# Fitting a minibinder to RecX

A methionine projects from a helix of the bacterial regulatory protein RecX, offering a greasy side chain right beside a pair of arginines. The starting design, an 86-residue minibinder, surrounds it with helices 2 and 3 and lays an acidic tail nearby.

Target sequence: MTTPNHQIRCYSAALKMLMRREHSKLELFNKLQLKGYDDEIIDSAITQLVEQNYQSDERFAEAFILMRFNQGKGPVRIASELKLRGISSFNLSDFDWFKSAKEIRKKKFGDIVSLDFKEQAKQKRFLQSRGFNLDQINQSF

Starting binder: MSRRRRRRRRRFRDKDYLRELSKEREKRLLEFAKKFAKEFLKQAEKNKDPKERKEYKKLIKEMLKELIEEIIEIRKKDPDYYNYDD

Here is the predicted structure of the unmutated complex.
């Protein structure tokens, strides 16, 4: 049996998290579970926050993509990170990932394109670790 | 108009855009904190047990104070200060 005290505490904890930044439902659920709240109390709190439009998976995805883009991350990595946070539907098409890959390579390694095969492979591995796909990496040179 | 809207959606580097998002979020959460206090204090007055009613009111006041402190902290921070790895 849940008490009103636990429900208010869970709701308040979730609201404080949302005040700091957007969160996905799964993110909120996992963080609240780690704080020791029962699943039913968590579901009730999240349902209420969604209904009040204080939580939105769509706003979370938009904010997350934008922040990761500014951090120099590529779309492959961003998509993987979104799925881990419970986001199965999102739009990456608003960003120029080819331009981003080129800018990130130039920032890390300089504007001049190396003719050394081993150096190019090093740079490609770096861009791959940032989450760019093969076409984006190749066109960055 | 369409070009202006597309630019704002595609270019996060505009710090004014980040500030507008932060202001809208703050406004929404402040209005929610006021609604939270009004509804839960009203519900606390309906509790028949005086000891539980007093404890419930104390909890609501503490949480409202924490929410207000959080809003103040958000206002002090650079709009680019968001940590998605916490």
């Amino acid at each position: 049996m849940t008490t009103p005290n636990h429900q208010i505490r869970c709701y308040s904890a979730a609201l404080k998290m949302l005040m700091r930044r957007e969160h996905s439902k799964l993110e909120l659920f996992n963080k609240l579970q780690l704080k020791g709240y029962d699943d039913e109390i968590i579901d009730s709190a999240i349902t209420q926050l969604v209904e009040q439009n204080y939580q939105s998976d769509e706003r979370f995805a938009e904010a997350f993509i934008l922040m990761r883009f500014n951090q120099g991350k590529g779309p492959v990595r961003i998509a993987s990170e979104l799925k881990l946070r419970g986001i199965s539907s999102f739009n990456l098409s608003d960003f120029d990932w080819f331009k981003s890959a080129k800018e990130i390579r130039k920032k890390k390694f300089g504007d001049i394109v190396s003719l050394d095969f081993k150096e190019q492979a090093k740079q490609k591995r770096f861009l791959q670790s940032r989450g760019f796909n093969l076409d984006q990496i190749n066109q960055s040179f | 108009m369409s070009r202006r809207r597309r630019r704002r959606r595609r270019r996060f580097r505009d710090k004014d855009y980040l500030r507008e998002l932060s202001k809208e979020r703050e406004k929404r959460l402040l209005e929610f904190a006021k609604k939270f206090a009004k509804e839960f204090l009203k519900q606390a007055e309906k509790n028949k047990d005086p000891k539980e009613r007093k404890e419930y009111k104390k909890l609501i006041k503490e949480m409202l104070k924490e929410l207000i402190e959080e809003i103040i902290e958000i206002r002090k921070k650079d709009p680019d200060y968001y940590n998605y790895d916490d």

All structures here are predicted, and every verdict on binding is computed from them rather than measured. Each mutant carries substitutions in the reference, the best binder so far, and is compared with it.

## 1. R13E, R25F, E66K

Entry for R13E, R25F and E66K: relative to the reference, predicted binding deteriorates. The mutant cannot be placed reliably, so only the old contacts offer clues. Binder Arg25 hydrogen-bonds to the backbone of target Leu18, which phenylalanine's side chain cannot do. Binder Glu66 pairs with target Lys16, which a lysine would probably repel. Binder Arg13 has no steady partner.

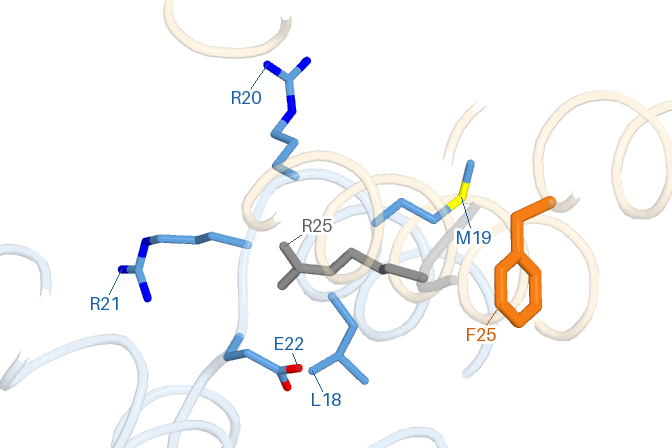
R25F laid onto the reference pose near target Leu18 and Glu22, with the old side chain gray, the new one orange and target residues blue. Here and below, any dashes link polar atoms that lie close in one sampled model; some don't hold up in repeat predictions, and the text doesn't count them.

## 2. M63T, Y84S

If M63T and Y84S are introduced, binding is expected to weaken. In the reference, binder Met63 lies against target Ile8, Arg9 and Ser12, while binder Tyr84 nestles among target Arg21, Phe60, Ala63, Phe64 and Met67. No dependable pose emerges for the mutant, but both shorter, polar replacements plausibly leave nonpolar surface uncovered.

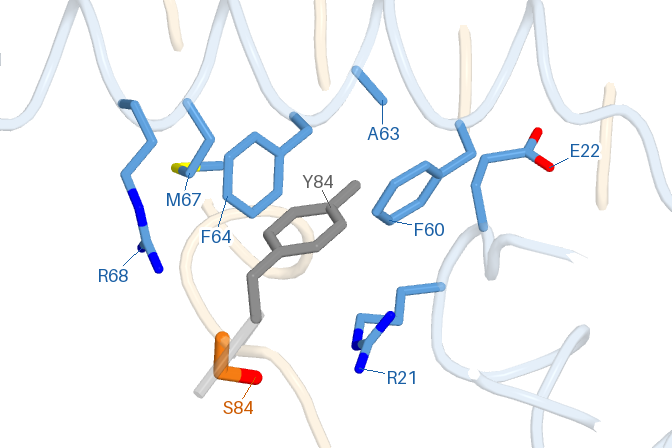
Y84S laid onto the reference pose among target Arg21, Phe60, Phe64 and Met67.

## 3. L29Q, Y81L

With L29Q and Y81L, predicted affinity increases. Binder Leu29 touches target Leu15, Met19 and Tyr54, whereas glutamine keeps only Met19. Binder Leu81 grazes target Arg20, where tyrosine had no steady contact. Binder Arg28 also trades a hydrogen bond to target Tyr54 for a salt bridge with target Glu22, which may contribute. The pair becomes part of the reference, with neither separately credited.

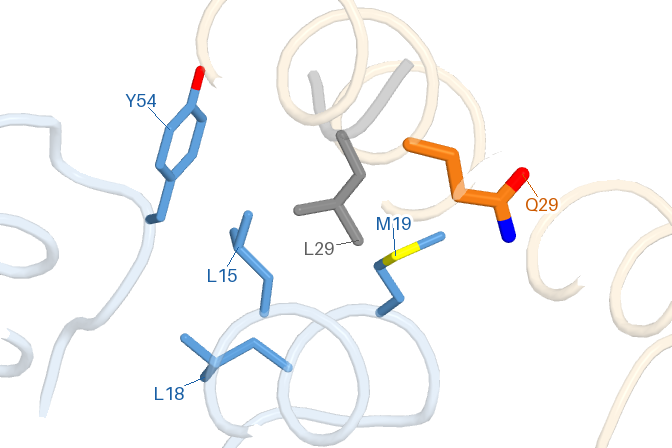
L29Q beside target Leu15, Leu18, Met19 and Tyr54.

## 4. E70G

E70G is predicted to be strongly detrimental to binding. Binder Glu70 rests on target Met19 and forms a salt bridge with target Arg20. Glycine can do neither and tends to destabilize helices, so both lost contacts and a looser helix 3 may explain why the mutant has no trustworthy placement.

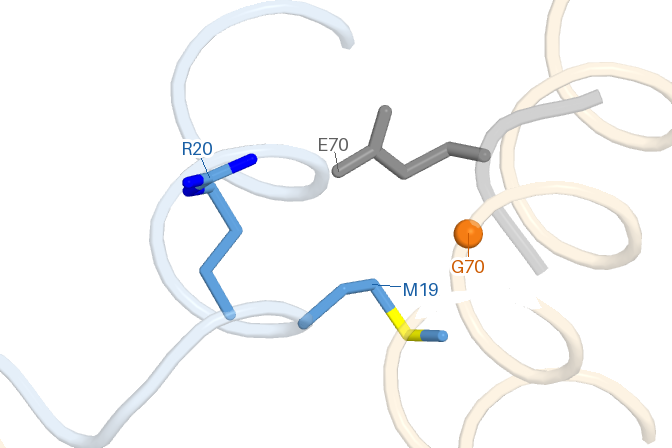
E70G beside target Met19 and Arg20.

## 5. Y17L, E55Y, L59Y

Against RecX, the modelled Y17L, E55Y, L59Y mutant performs far worse than the reference. Binder Leu59 fits against target Asn5 and Ile8, where tyrosine may be too bulky. Binder Tyr17 only brushes target Leu66, and binder Glu55 has no steady contact. With the mutant's pose uncertain, the cause remains open.

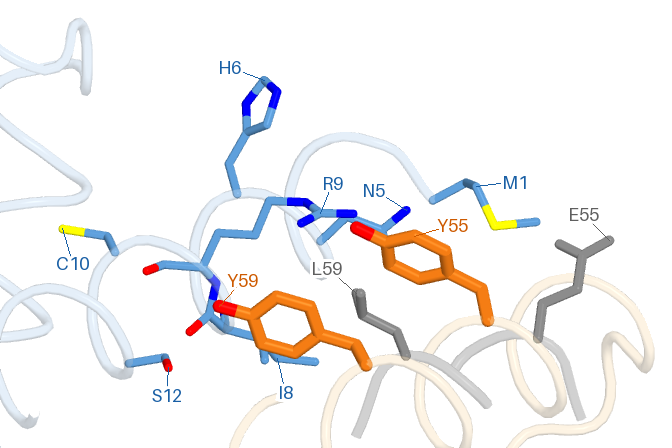
L59Y and E55Y laid onto the reference pose near target Asn5, Ile8 and Arg9.

## 6. D14V

Entry for D14V: predicted binding improves. Binder Asp14, early in helix 2, makes no lasting contact, but valine reaches target Leu66. Replacing a charge with a small hydrophobe beside that leucine probably extends the nonpolar interface, although binder Phe12 loses target Phe69. D14V is carried forward.

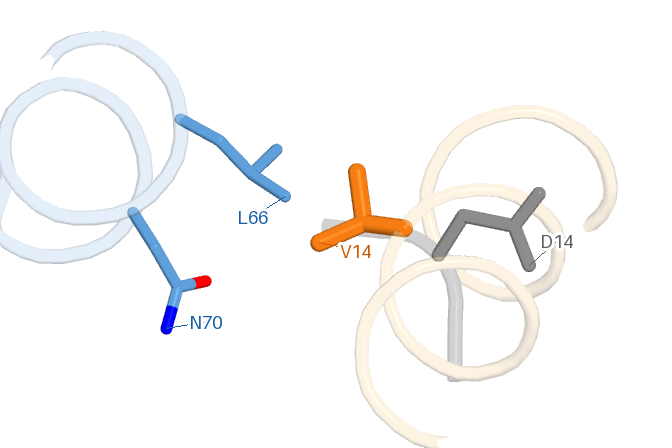
D14V beside target Leu66 and Asn70.

## 7. L67H

If L67H is introduced, binding is expected to weaken. Binder Leu67, in helix 3, contacts target Leu15, Lys16 and Met19. Histidine gives up Leu15 and gains a hydrogen bond to target Ser12, while binder Met63 loses target Arg9. In this setting the new bond apparently fails to repay the lost packing, and the reference keeps leucine.

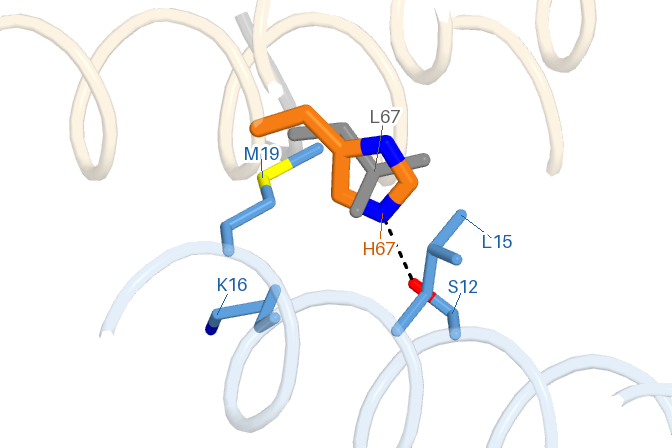
L67H among target Ser12, Leu15, Lys16 and Met19.

## 8. M63L, L67H, Y84F

With M63L, L67H and Y84F together, predicted affinity increases greatly. Binder His67 again bonds to target Ser12. One turn away, binder Leu63 meets target Ile8 and Ser12, where methionine met Arg9 and Ser12. Binder Phe84 keeps the tyrosine's contacts, including a backbone hydrogen bond to target Arg85, and adds target Ala63.

Since L67H alone is unfavorable, the gain requires M63L, Y84F or both. Leucine may fit better beside histidine, and the largely nonpolar pocket may prefer a ring without a hydroxyl. All three enter the reference.

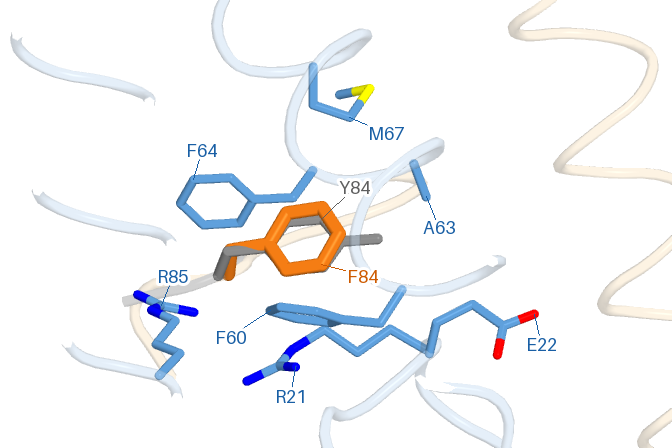
Y84F among target Arg21, Phe60, Ala63, Phe64, Met67 and Arg85.

## 9. R6K, F40N, D80L, Y82F

R6K, F40N, D80L and Y82F are predicted to be jointly beneficial. Binder position 6 stays off the interface, and binder Asn40 keeps target Ile8 but loses Tyr11. Binder Phe82 keeps target Met67 but loses Arg21, and binder Leu80 now skims that methionine. Binder Leu21 gains target Ala63. A less polar setting for Met67 may help, though these contacts do not clearly explain the gain. All four are kept.

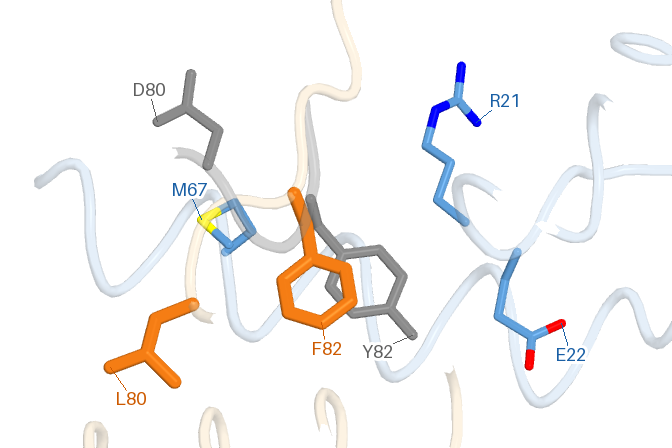
Y82F and D80L near target Arg21, Glu22 and Met67.

## 10. R10H, E31F, F32L, D85V

The modelled R10H, E31F, F32L, D85V mutant performs far worse than the reference. Valine removes binder Asp85's salt bridges to target Arg68 and Arg85. Binder Leu32 retains target Leu15 and Tyr54 but misses Leu18 and Met19, which phenylalanine reaches. Binder Val14 and Tyr17 also leave target Leu66. These losses probably matter more than the marginal contacts of binder positions 10 and 31.

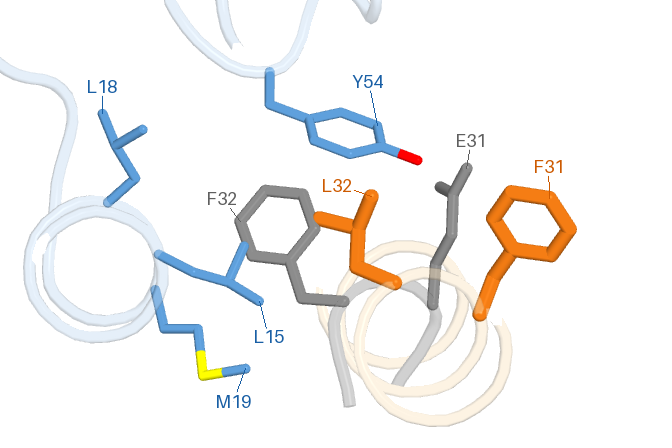
F32L and E31F near target Leu15, Leu18, Met19 and Tyr54.

## 11. F32M

Entry for F32M: predicted binding is essentially unchanged. Methionine reaches target Leu15, Leu18, Met19 and Tyr54 just as phenylalanine does, suggesting that this patch needs nonpolar reach more than aromaticity. The reference keeps Phe32.

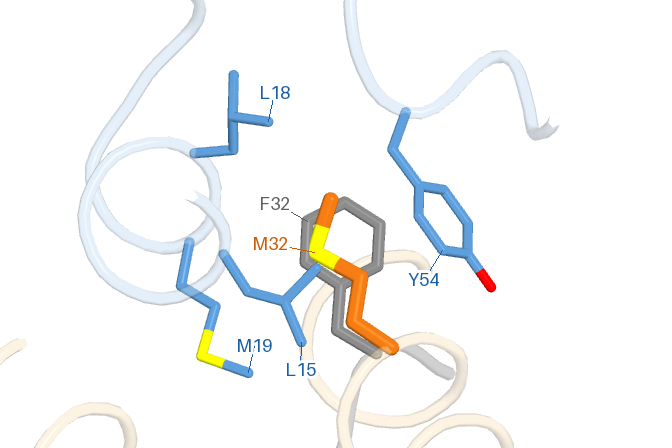
F32M among target Leu15, Leu18, Met19 and Tyr54.

## 12. V14A, N40L, E66N, L80Y

If V14A, N40L, E66N and L80Y are introduced, binding is expected to weaken sharply. Binder Val14 covers target Leu66, Phe69 and Asn70, whereas alanine loses Phe69 and hardly reaches the others. E66N removes the salt bridge to target Lys16. Binder positions 40 and 80 keep their contacts, making V14A and E66N the likelier causes, though neither is isolated.

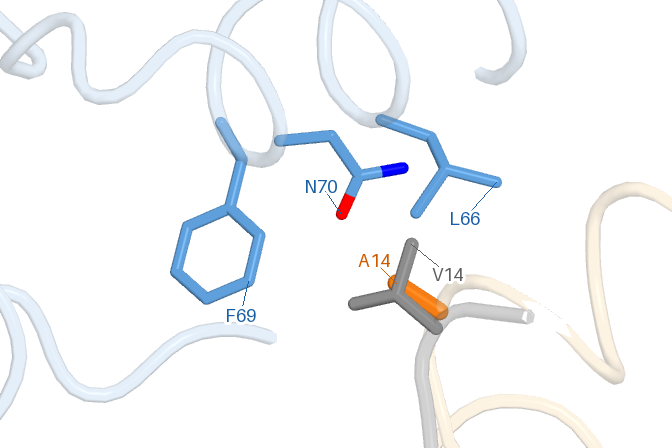
V14A beside target Leu66, Phe69 and Asn70.

## 13. F32T, L63E, E70N, D86S

With F32T, L63E, E70N and D86S, predicted affinity decreases. Binder Thr32 loses target Leu18, and binder Glu63 loses target Ile8 while hydrogen-bonding to Ser12. Hydrogen bonds also replace the salt bridges from binder position 70 to target Arg20 and from binder position 86 to target Arg21 and Lys31. The new bonds seem insufficient to offset reduced packing and charge pairing.

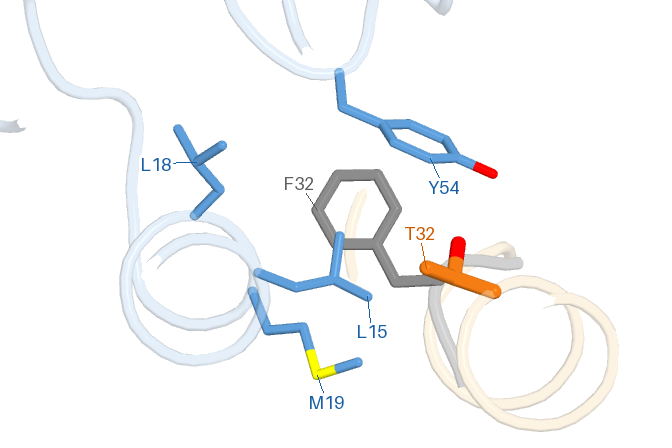
F32T among target Leu15, Leu18, Met19 and Tyr54.

## 14. R25H, E31K

R25H with E31K is predicted to be detrimental. Binder Arg25 hydrogen-bonds to the backbone of target Arg20, while histidine bonds to that of target Leu18 and Met19. Binder position 31 grazes target Tyr54 either way. Meanwhile binder Phe32 loses target Leu18 and Met19, so accommodating the shorter histidine may disturb nearby packing.

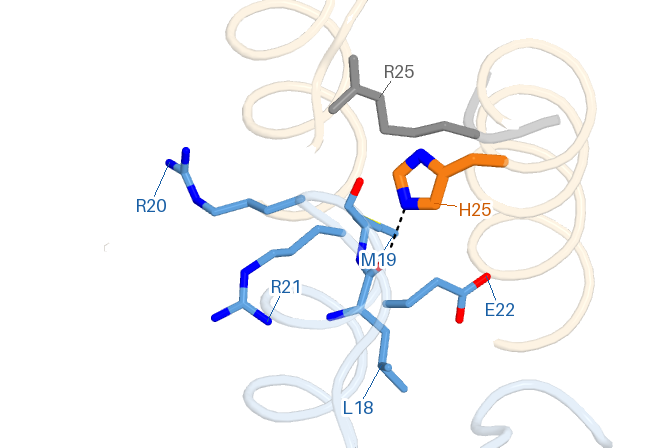
R25H beside target Leu18, Met19, Arg20 and Arg21.

## 15. E70M

The modelled E70M mutant performs on par with the reference. Methionine gives up the salt bridge to target Arg20 but lies along that arginine and target Lys16, while binder Glu73 takes over the charge pairing. Considered alongside E70G, this suggests that a long, helix-friendly side chain matters more here than its charge. The reference keeps Glu70.

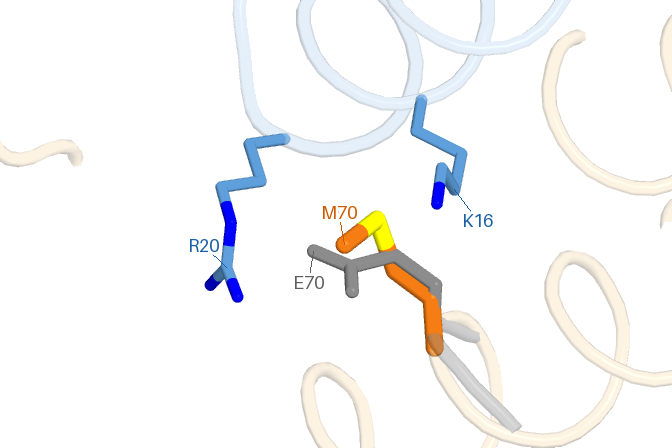
E70M beside target Lys16 and Arg20.

## 16. E70M, I74T

Entry for E70M with I74T: predicted binding deteriorates. Binder Ile74 contacts target Met19 and Arg20, but threonine keeps only Arg20. Binder Met70 touches both, yet binder Phe32 and Phe36 lose some packing, and no replacement salt bridge to Arg20 appears. Because E70M alone is neutral, I74T is implicated, at least in this pairing, probably through poorer coverage of Met19.

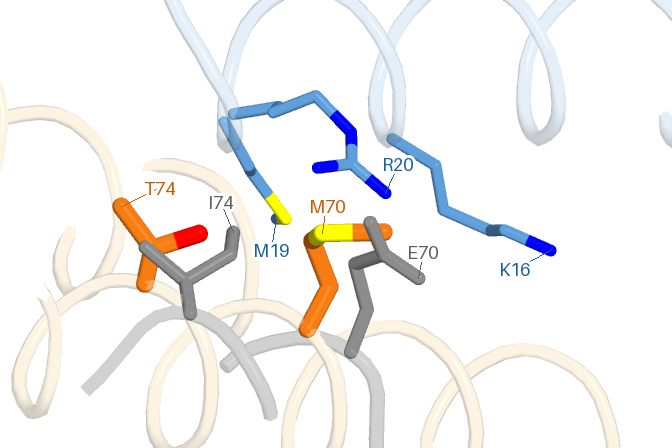
E70M and I74T near target Lys16, Met19 and Arg20.

## 17. Q29L, H67F

If Q29L and H67F are introduced, binding is expected to weaken greatly. In the reference, binder Gln29 hydrogen-bonds to the backbone of target Met19, and binder His67 to target Ser12. Both replacements still touch Met19, and phenylalanine adds target Leu15, but both bonds vanish. These polar contacts may help align the helices, or the larger ring may crowd its neighbors. Neither substitution is kept.

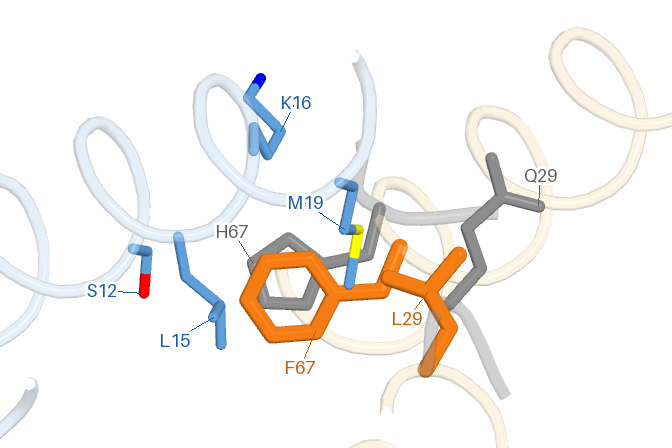
H67F and Q29L among target Ser12, Leu15, Lys16 and Met19.

## What RecX wants from a binder

The best design overall is mutant 9, carrying R6K, D14V, L29Q, F40N, M63L, L67H, D80L, Y81L, Y82F and Y84F. Its interface is modelled with confidence, and its predicted binding is far better than the starting design's.

Final binder: MSRRRKRRRRRFRVKDYLRELSKEREKRQLEFAKKFAKENLKQAEKNKDPKERKEYKKLIKELLKEHIEEIIEIRKKDPLLFNFDD

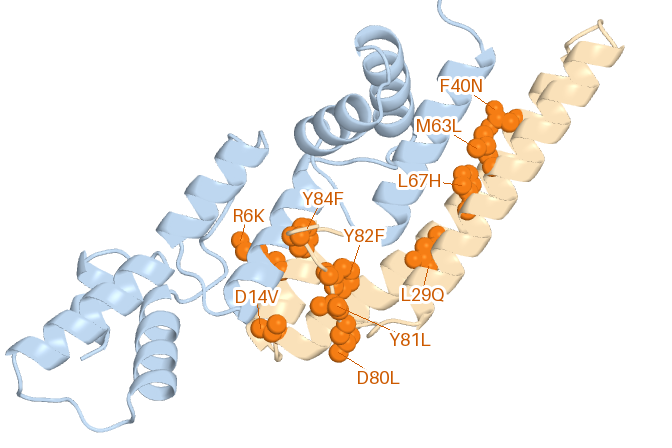
The final complex, with RecX pale blue, the binder pale orange and side chains that differ from the start as orange spheres.

The predictions favor nonpolar cover along the target helix from Ile8 to Met19, supplied by binder Phe32, Phe36, Leu59, Leu63, Ile71 and Ile74, with methionine serving equally at 32. Within that cover, binder Gln29 and His67 provide hydrogen bonds, although histidine is favored only alongside other substitutions. On the target's other nonpolar patch, binder Val14 meets target Leu66, and an aromatic ring at binder position 84 fills the pocket by target Phe60, Phe64 and Met67.

Around the basic rim, the favored design pairs binder Glu66 with target Lys16, binder Asp85 with target Arg68 and Arg85, and binder Asp86 with target Arg21 and Lys31. Binder position 70 accepts glutamate or methionine against target Arg20.

The predictions argue directly against glycine at binder position 70. Less certainly, because the evidence comes from combined substitutions, they discourage shrinking binder positions 14, 32, 74 and 84, replacing binder Arg25, stripping the rim acids, or exchanging binder Gln29 and His67 together for hydrophobes.